Side-chain choices in a minibinder against a bacterial glyoxalase

The target is a bacterial glyoxalase, possibly a single domain of it. The site spans a helix bearing hydrophobic and acidic side chains, a neighboring strand and the loop that follows.

Target sequence: MNFEKLVPNIFYVDITDGLIMFVDCLGFTIGHDEIKSDQPFCVLEKDGLRINLFENEALAKEHSPEFRLVTKNIKEVYRKVSKSYPEFLHPNLKEITLRSWGAKEFALKDKQLGIIIQHW

The binder is a 64-residue miniprotein with four strands and a helix.

Starting sequence: GYTIELYRKRGNRHLYLVTDAEGNTAYVYIFYNKDLTRATRFLVAAKNPELRRSFRRFVRRLLQ

In silico complex, binder last:
């Protein structure tokens, strides 16, 4: 049994808030899209990662996911977020912190989700 | 140059499709203040980072 990829579905009330997080802040690019439709949707891609981004208020209210993005460039990510997107710094983990299990991490948060940026 | 097509007005967030001279496209959202008199932010989504940077330069000049 072989799997190629994990592709999460992320739901926002307004898809542009997701585009600010993933495209502007995190540098994802847009692949297949139906952004023009009455039910906006797009595929976001970066470094072999894929995320499906939907505009759906009911599902957005039901789902508040949290996941990790593992990177070797945590200081570069932190510098960009702290300078240009300080509103995304999670109040409970605003600074790069060395954890007892050996990882360095900080956290992002918007209205919909949390993301831990992590370096081992 | 650039061709600009308005696709959607949704409150203070207006969506455009922008096409360059080579036929490349990007989605451009322009965010306005409540009175719609001033752009406060813009967002560009494109298929690769180089196109995004190119379209961002165009939008910055346009909004000066």
């Amino acid at each position: 049994m072989n799997f190629e990829k994990l592709v999460p579905n992320i739901f926002y009330v307004d898809i542009t808030d997701g585009l600010i997080m993933f495209v502007d802040c995190l540098g994802f690019t847009i692949g297949h899209d139906e952004i023009k439709s009455d039910q906006p949707f797009c595929v976001l891609e970066k470094d072999g990662l894929r995320i499906n981004l939907f505009e759906n208020e009911a599902l957005a209210k039901e789902h508040s996911p949290e996941f990790r993005l593992v990177t070797k460039n945590i200081k570069e990510v932190y510098r960009k977020v702290s300078k240009s997107y300080p509103e995304f710094l999670h109040p409970n983990l605003k600074e790069i912190t060395l954890r007892s299990w050996g990882a360095k991490e900080f956290a992002l948060k918007d209205k919909q989700l949390g993301i831990i940026i992590q370096h081992w | 140059g650039y061709t600009i097509e308005l696709y959607r007005k949704r409150g203070n967030r207006h969506l455009y499709l922008v096409t360059d001279a080579e036929g490349n496209t990007a989605y451009v959202y322009i965010f306005y203040n409540k009175d719609l008199t001033r752009a406060t932010r813009f967002l560009v989504a494109a298929k690769n980072p180089e196109l995004r940077r190119s379209f961002r330069r165009f939008v910055r000049r346009l909004l000066q």

None of these binders has been made or assayed, so all structures and outcomes are computed predictions. Each mutant is built on the running best, initially the starting design, and compared with it. Mutations always refer to the binder.

What happens with N48Y and R52E together? Binder Asn48, in a loop, grazes target Thr29. Arg52, on the binder's helix, rests against target Val23 and forms a salt bridge with Asp24.

Result: The mutant underperforms in silico, and no reliable binding pose emerges. A glutamate near target Asp24 could be repelled, but its effect cannot be separated from that of the tyrosine.

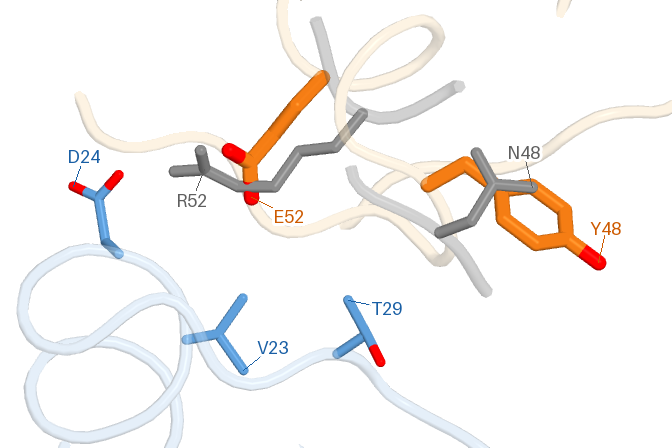
R52E and N48Y near target Val23, Asp24 and Thr29, with old side chains in gray, new ones in orange and target residues in blue. The close-ups each come from a single predicted structure, whose polar contacts are dashed; the text follows the consensus of the predictions, so the two can differ.

What if R52E is paired with Y27S? Tyr27, on the binder's third strand, hydrogen-bonds to target Asp33 and lies against Asp33, Ile35 and Lys36, while binder Arg52 pairs with target Asp24.

Result: The prediction is about level. Ser27 keeps the hydrogen bond, and Glu52 has no lasting partner. The binder shifts, bringing its Tyr7 and Leu15 against target Ile35 and its Leu17 against Lys36. These gains may offset reduced packing by binder Leu43 and the loss of the backbone hydrogen bond between binder Ala46 and target Ile30.

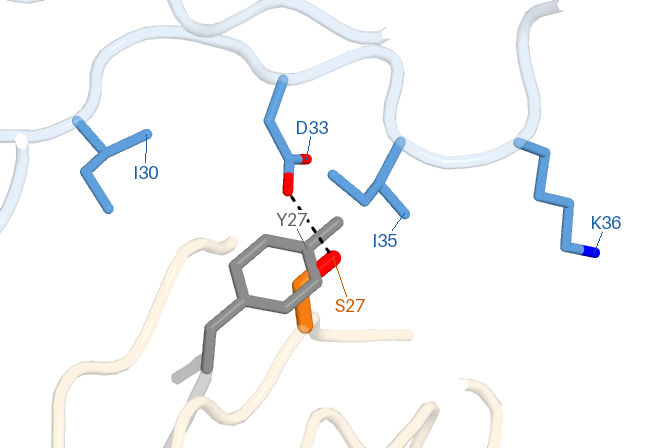
Y27S beside target Ile30, Asp33, Ile35 and Lys36.

How does R13M fare? Arg13, on the binder's second strand, forms salt bridges with target Asp14 and Asp17 and a hydrogen bond with Thr16.

Result: This mutation is expected to hurt, and the binder cannot be placed with confidence. Methionine is long and flexible but uncharged, which suggests that this acidic patch needs arginine's charge and hydrogen bonding.

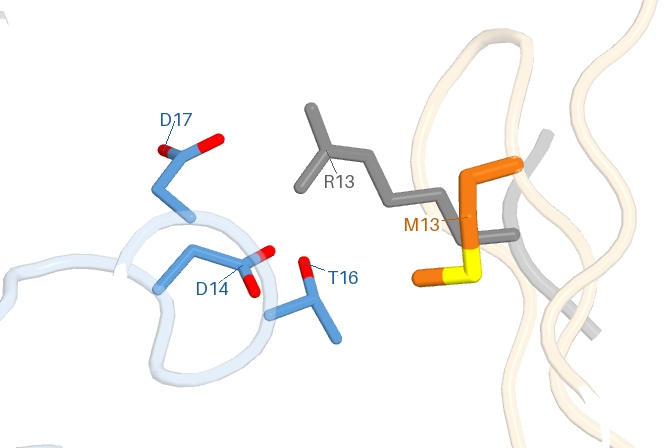
R13M beside target Asp14, Thr16 and Asp17.

What do Y27W and A45Q do together? Binder Tyr27 lies along the target loop at Asp33, Ile35 and Lys36. Ala45, on the binder's fourth strand, sits against target Ile30.

Result: The pair is strongly disfavored by the calculation and yields no dependable pose. Both side chains grow, so crowding is plausible, though either could be responsible.

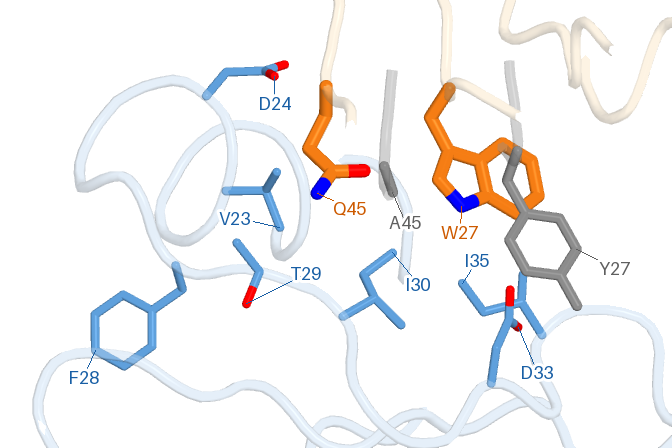
Y27W and A45Q with target Val23, Asp24, Phe28, Thr29, Ile30, Asp33 and Ile35.

What about R8E with Y29H? From the binder's first strand, Arg8 hydrogen-bonds to the target backbone at Ile35, Lys36 and Ser37. Tyr29, on the binder's third strand, leans on target Thr16 and Leu19.

Result: The mutant comes out far behind in the prediction, with its placement uncertain. Glutamate cannot donate hydrogen bonds to backbone carbonyls, and histidine offers less hydrophobic surface than tyrosine. Either change, or both, may matter.

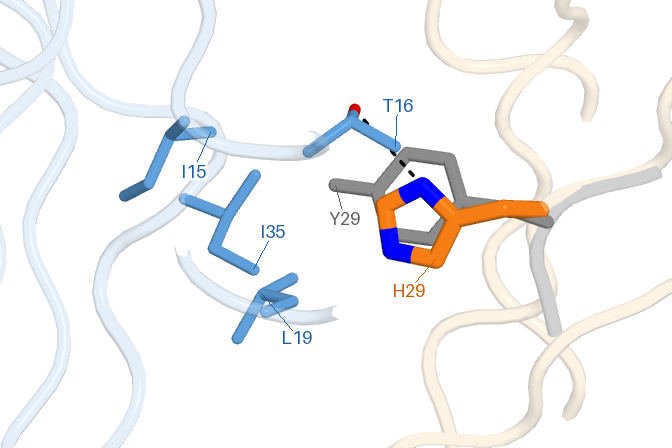
Y29H among target Ile15, Thr16, Leu19 and Ile35.

How do R13Y and V44H compare with the running best? Binder Arg13 pairs with target Asp14 and Asp17, while Val44, on the binder's fourth strand, only skims target Val23 and Asp24.

Result: They underperform by a wide margin in silico and give no trustworthy pose. Losing the arginine's charge is a likely contributor, as with R13M, but the histidine's share is unknown.

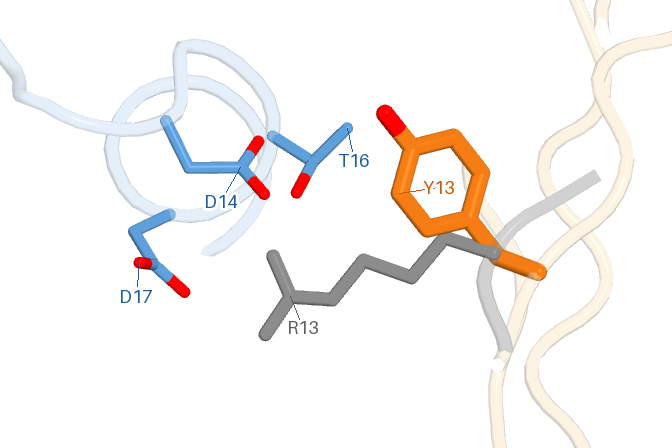
R13Y, laid onto the earlier design's pose, near target Asp14, Thr16 and Asp17.

What does Y27S do alongside A45L? Binder Tyr27 contacts target Asp33, Ile35 and Lys36, and binder Ala45 meets target Ile30.

Result: The calculation sees little difference, and the starting design remains the running best. Ser27 makes no lasting contact, while Leu45 reaches target Leu19 as well as Ile30. Binder Leu15 and Phe31 pick up target Ile35 and Thr16, respectively, but binder Tyr29 leaves Leu19 and binder Ala46 loses its backbone hydrogen bond. The new packing may roughly balance what is lost.

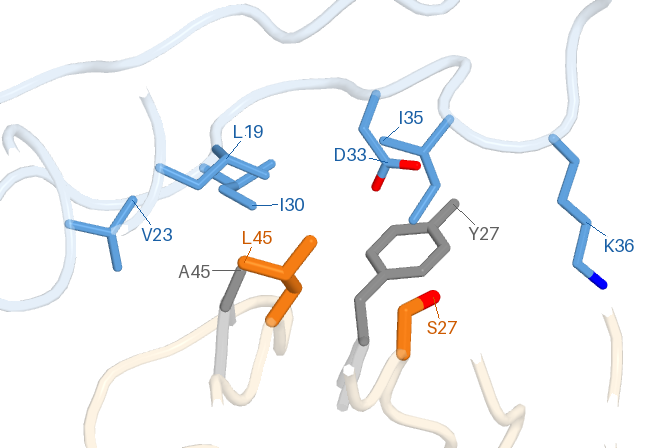
Y27S and A45L with target Leu19, Val23, Ile30, Asp33, Ile35 and Lys36.

What follows from R13E and F31G? Binder Arg13 faces the target's acidic patch, and Phe31, on the binder's third strand, covers target Ile20.

Result: The calculation disfavors this mutant and leaves its pose unresolved. Glutamate would bring negative charge to the aspartates, while glycine removes a hydrophobic ring and tends to destabilize strands. Both are plausible costs.

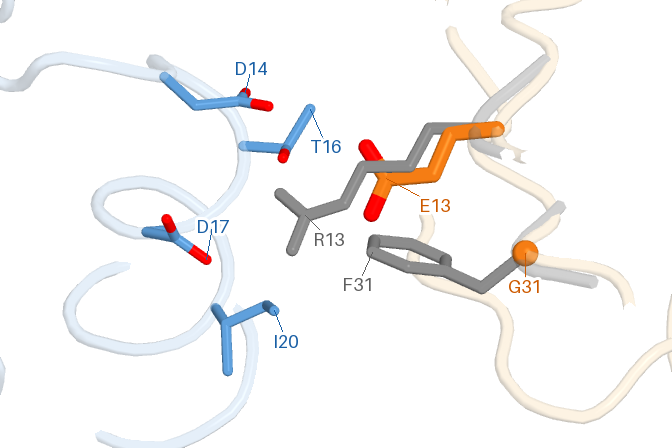
R13E and F31G, laid onto the earlier design's pose, near target Asp14, Thr16, Asp17 and Ile20.

What is the effect of L17E? Leu17, on the binder's second strand, only brushes target Lys36.

Result: The mutant comes out ahead in the prediction and becomes the running best. Glu17 forms a salt bridge with target Lys36. As this is the only mutation, the gain probably comes from giving that lysine a partner of opposite charge where leucine offered little.

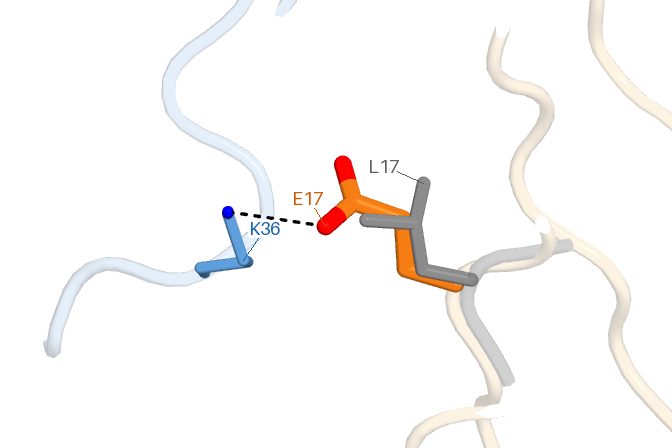
L17E beside target Lys36.

How do Y27R and V44Y fare together? Binder Tyr27 now lies against target Ile30 as well as Asp33, Ile35 and Lys36, and still hydrogen-bonds to Asp33. Binder Val44 grazes target Val23.

Result: The pair is expected to hurt. Arg27 forms a salt bridge with target Asp33 but gives up the ring's other partners, and Tyr44 hardly reaches target Ile30. The binder shifts, so that its Arg8 leaves the loop backbone for target Glu55, and its Leu15 and Phe31 gain some packing. The new contacts apparently do not repay the lost hold on the loop, though neither mutation can be singled out.

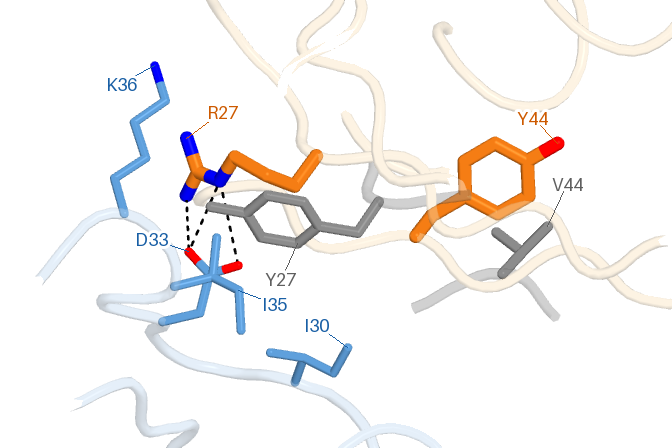
R27 and Y44 side chains from Y27R and V44Y, with target Ile30, Asp33, Ile35 and Lys36.

What about Y7I with N48S? Tyr7, on the binder's first strand, rests on target Lys36 and hydrogen-bonds to it. Binder Asn48 skims target Thr29.

Result: This mutant outperforms the running best in silico, and both mutations are carried forward. Ile7 keeps the packing against target Lys36 without the hydrogen bond, and Ser48 remains marginal at Thr29. Binder Lys47 gains a hydrogen bond to the backbone of target Gly31, and binder Phe31 meets target Thr16, which loses its hydrogen bond to binder Arg13. Isoleucine suits strands and serine may let the loop settle, but the credit cannot be divided.

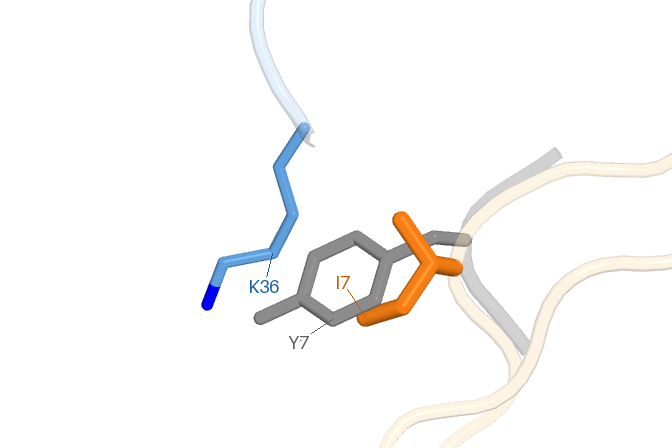
Y7I beside target Lys36.

What happens when Y27S accompanies R52Q? Binder Tyr27 spans target Ile30, Asp33, Ile35 and Lys36, and binder Arg52 contacts target Val23 and Asp24.

Result: The combination is disfavored by the calculation. Ser27 retains only the hydrogen bond to target Asp33, and Gln52 moves onto Thr29. Binder Ala45 gains target Val23, while binder Lys47 loses its bond to Gly31. The missing ring may matter here because, unlike in the earlier Y27S mutants, binder Leu15 does not step in against target Ile35.

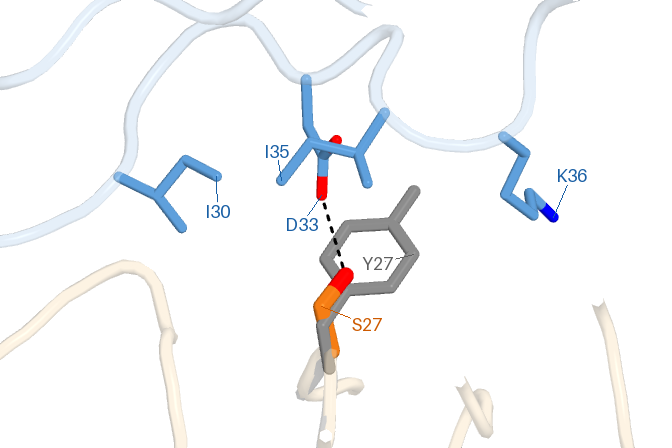
Y27S near target Ile30, Asp33, Ile35 and Lys36.

What does R8N do alone? Binder Arg8 hydrogen-bonds to the backbone of target Ile35, Lys36 and Ser37.

Result: The prediction is essentially unchanged, and the mutation is not kept. Asn8 finds no steady partner, binder Arg13 loses target Asp17, and binder Phe31 loses target Ile20. The contacts do not explain why this costs so little, but the arginine's backbone bonds appear dispensable here.

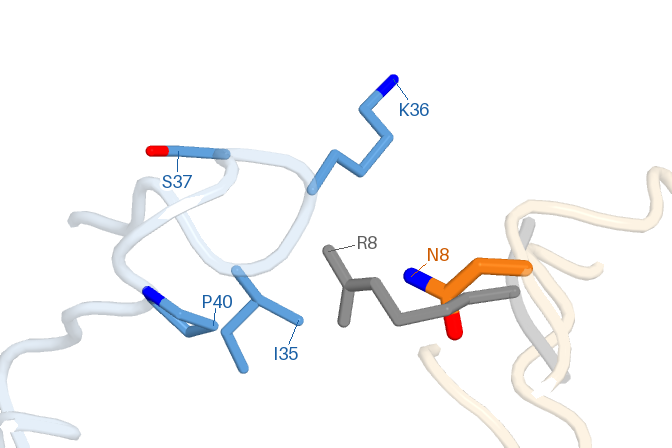
R8N beside target Ile35, Lys36, Ser37 and Pro40.

How does R8V fare with K47L? Binder Arg8 reaches the target backbone from Ile35 to Ser37, and Lys47, in a binder loop, reaches it at Gly31.

Result: The mutant falls far behind in the prediction. Val8 has no lasting contact, and Leu47 only brushes target Thr29, Ile30 and Gly31. Binder Arg10 picks up target Ser37 and Pro40, and binder Arg13 regains its hydrogen bond to Thr16. Since R8N is tolerated, losing the bonds of Arg8 is unlikely to be the whole reason. A hydrophobic side chain may be a poor fit at either position.

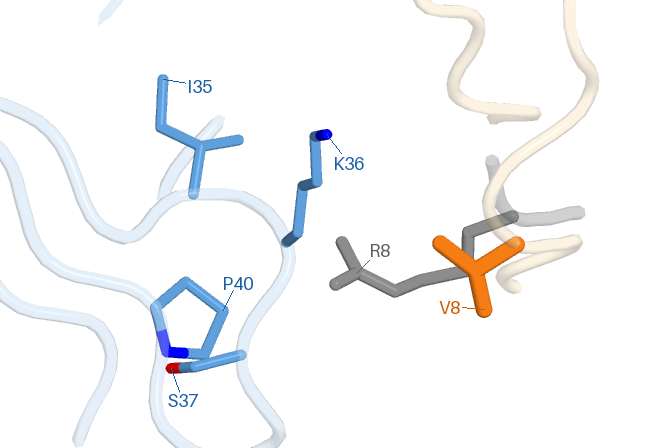
R8V beside target Ile35, Lys36, Ser37 and Pro40.

What follows from K47W? Binder Lys47 donates a hydrogen bond to the backbone of target Gly31.

Result: Tryptophan underperforms in silico. It loses that bond and merely grazes target Thr29 and Ile30, which probably leaves a large hydrophobic ring with little to bury itself against.

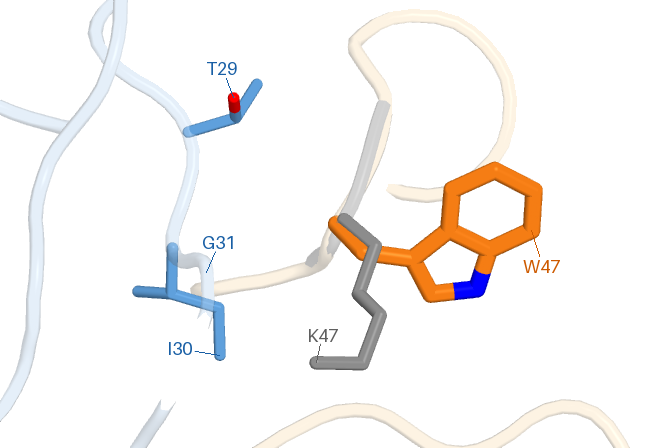
K47W near target Thr29, Ile30 and Gly31.

What do R13H and Y27N do together? Binder Arg13 pairs with target Asp14 and Asp17 and rests on Thr16. Binder Tyr27 covers target Ile30, Asp33, Ile35 and Lys36.

Result: They are expected to hurt considerably. His13 keeps only the packing against target Thr16, Asn27 keeps only the hydrogen bond to Asp33, and binder Phe31 leaves target Ile20. Losing the salt bridges and the aromatic packing at once is the likely cause.

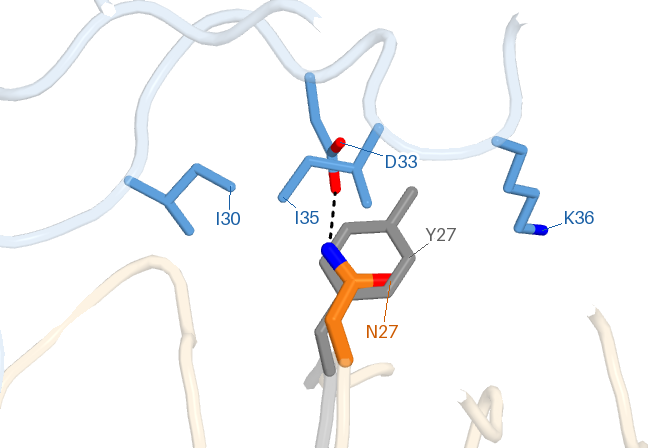
Y27N beside target Ile30, Asp33, Ile35 and Lys36.

What about K47D with R52I? Binder Lys47 bonds to the backbone of target Gly31, and binder Arg52 lies on target Val23 and pairs with Asp24.

Result: The pair is favored by the calculation, and the mutant becomes the running best. Neither new side chain does much directly: Asp47 skims target Thr29 and Ile30, and Ile52 skims Phe28 and Thr29. Elsewhere, binder Arg10 adds a salt bridge with target Asp14, and binder Arg41 leaves target Ile20 and Asp24 for Tyr85 and the backbone of Ser84. The benefit may come from this rearrangement, and it cannot be assigned to either mutation alone.

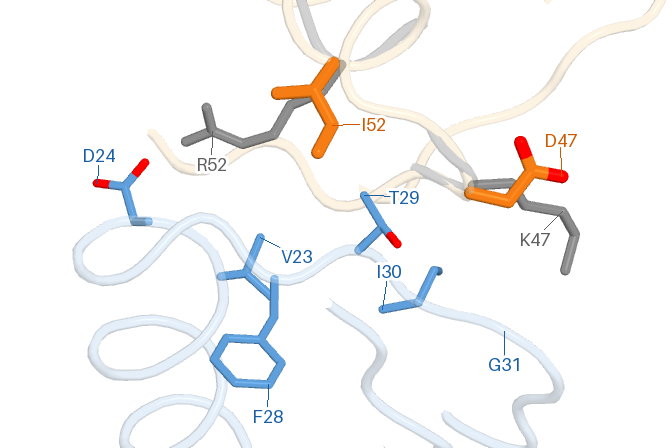
K47D and R52I with target Val23, Asp24, Phe28, Thr29, Ile30 and Gly31.

The overall best design carries Y7I, L17E, K47D, N48S and R52I. It comes out far ahead of the starting design in the prediction, with a confidently modelled interface.

Final sequence: GYTIELIRKRGNRHLYEVTDAEGNTAYVYIFYNKDLTRATRFLVAADSPELIRSFRRFVRRLLQ

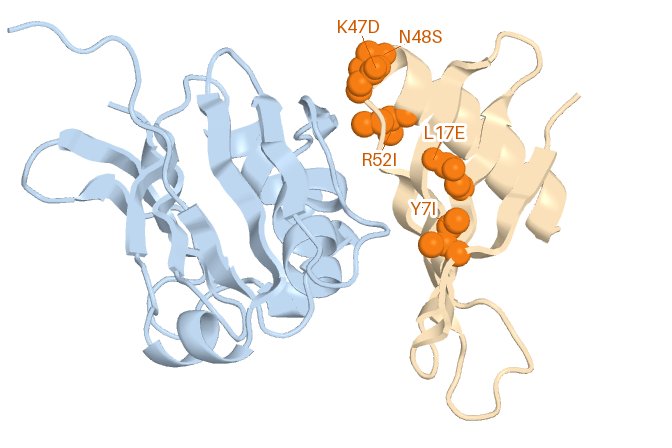
The whole final complex, with the target in pale blue, the binder in pale orange and the side chains that differ from the start as orange spheres.

Against this target, the predictions favor a hydrophobic center bordered by complementary charges. In the center, binder Tyr29, Phe31 and Leu43 cover the target helix around Thr16, Leu19 and Ile20. Binder Ala45 and the backbone of Ala46 meet target Ile30, and binder Pro49 rests on Thr29. Tyrosine is the preferred residue at binder position 27, where it both hydrogen-bonds to target Asp33 and covers the loop. Serine breaks even there only in mutants that gain packing on target Ile35 from other residues.

Around the edge, the predictions favor arginine at binder position 13 for target Asp14 and Asp17, and glutamate at position 17 for target Lys36, with binder Ile7 packed alongside. In the best design, binder Arg10 also pairs with target Asp14 and Glu55, Arg41 with Glu87, and Arg56 with Asp24, so position 52 need not be charged. Binder position 8 accepts arginine or asparagine, and position 47 lysine or aspartate. The calculations argue against replacing binder Arg13 or putting a large hydrophobic residue at position 47. On the less certain evidence of paired mutations, they also disfavor valine or glutamate at position 8, tryptophan, arginine or asparagine at position 27, and smaller or more polar side chains in the hydrophobic center.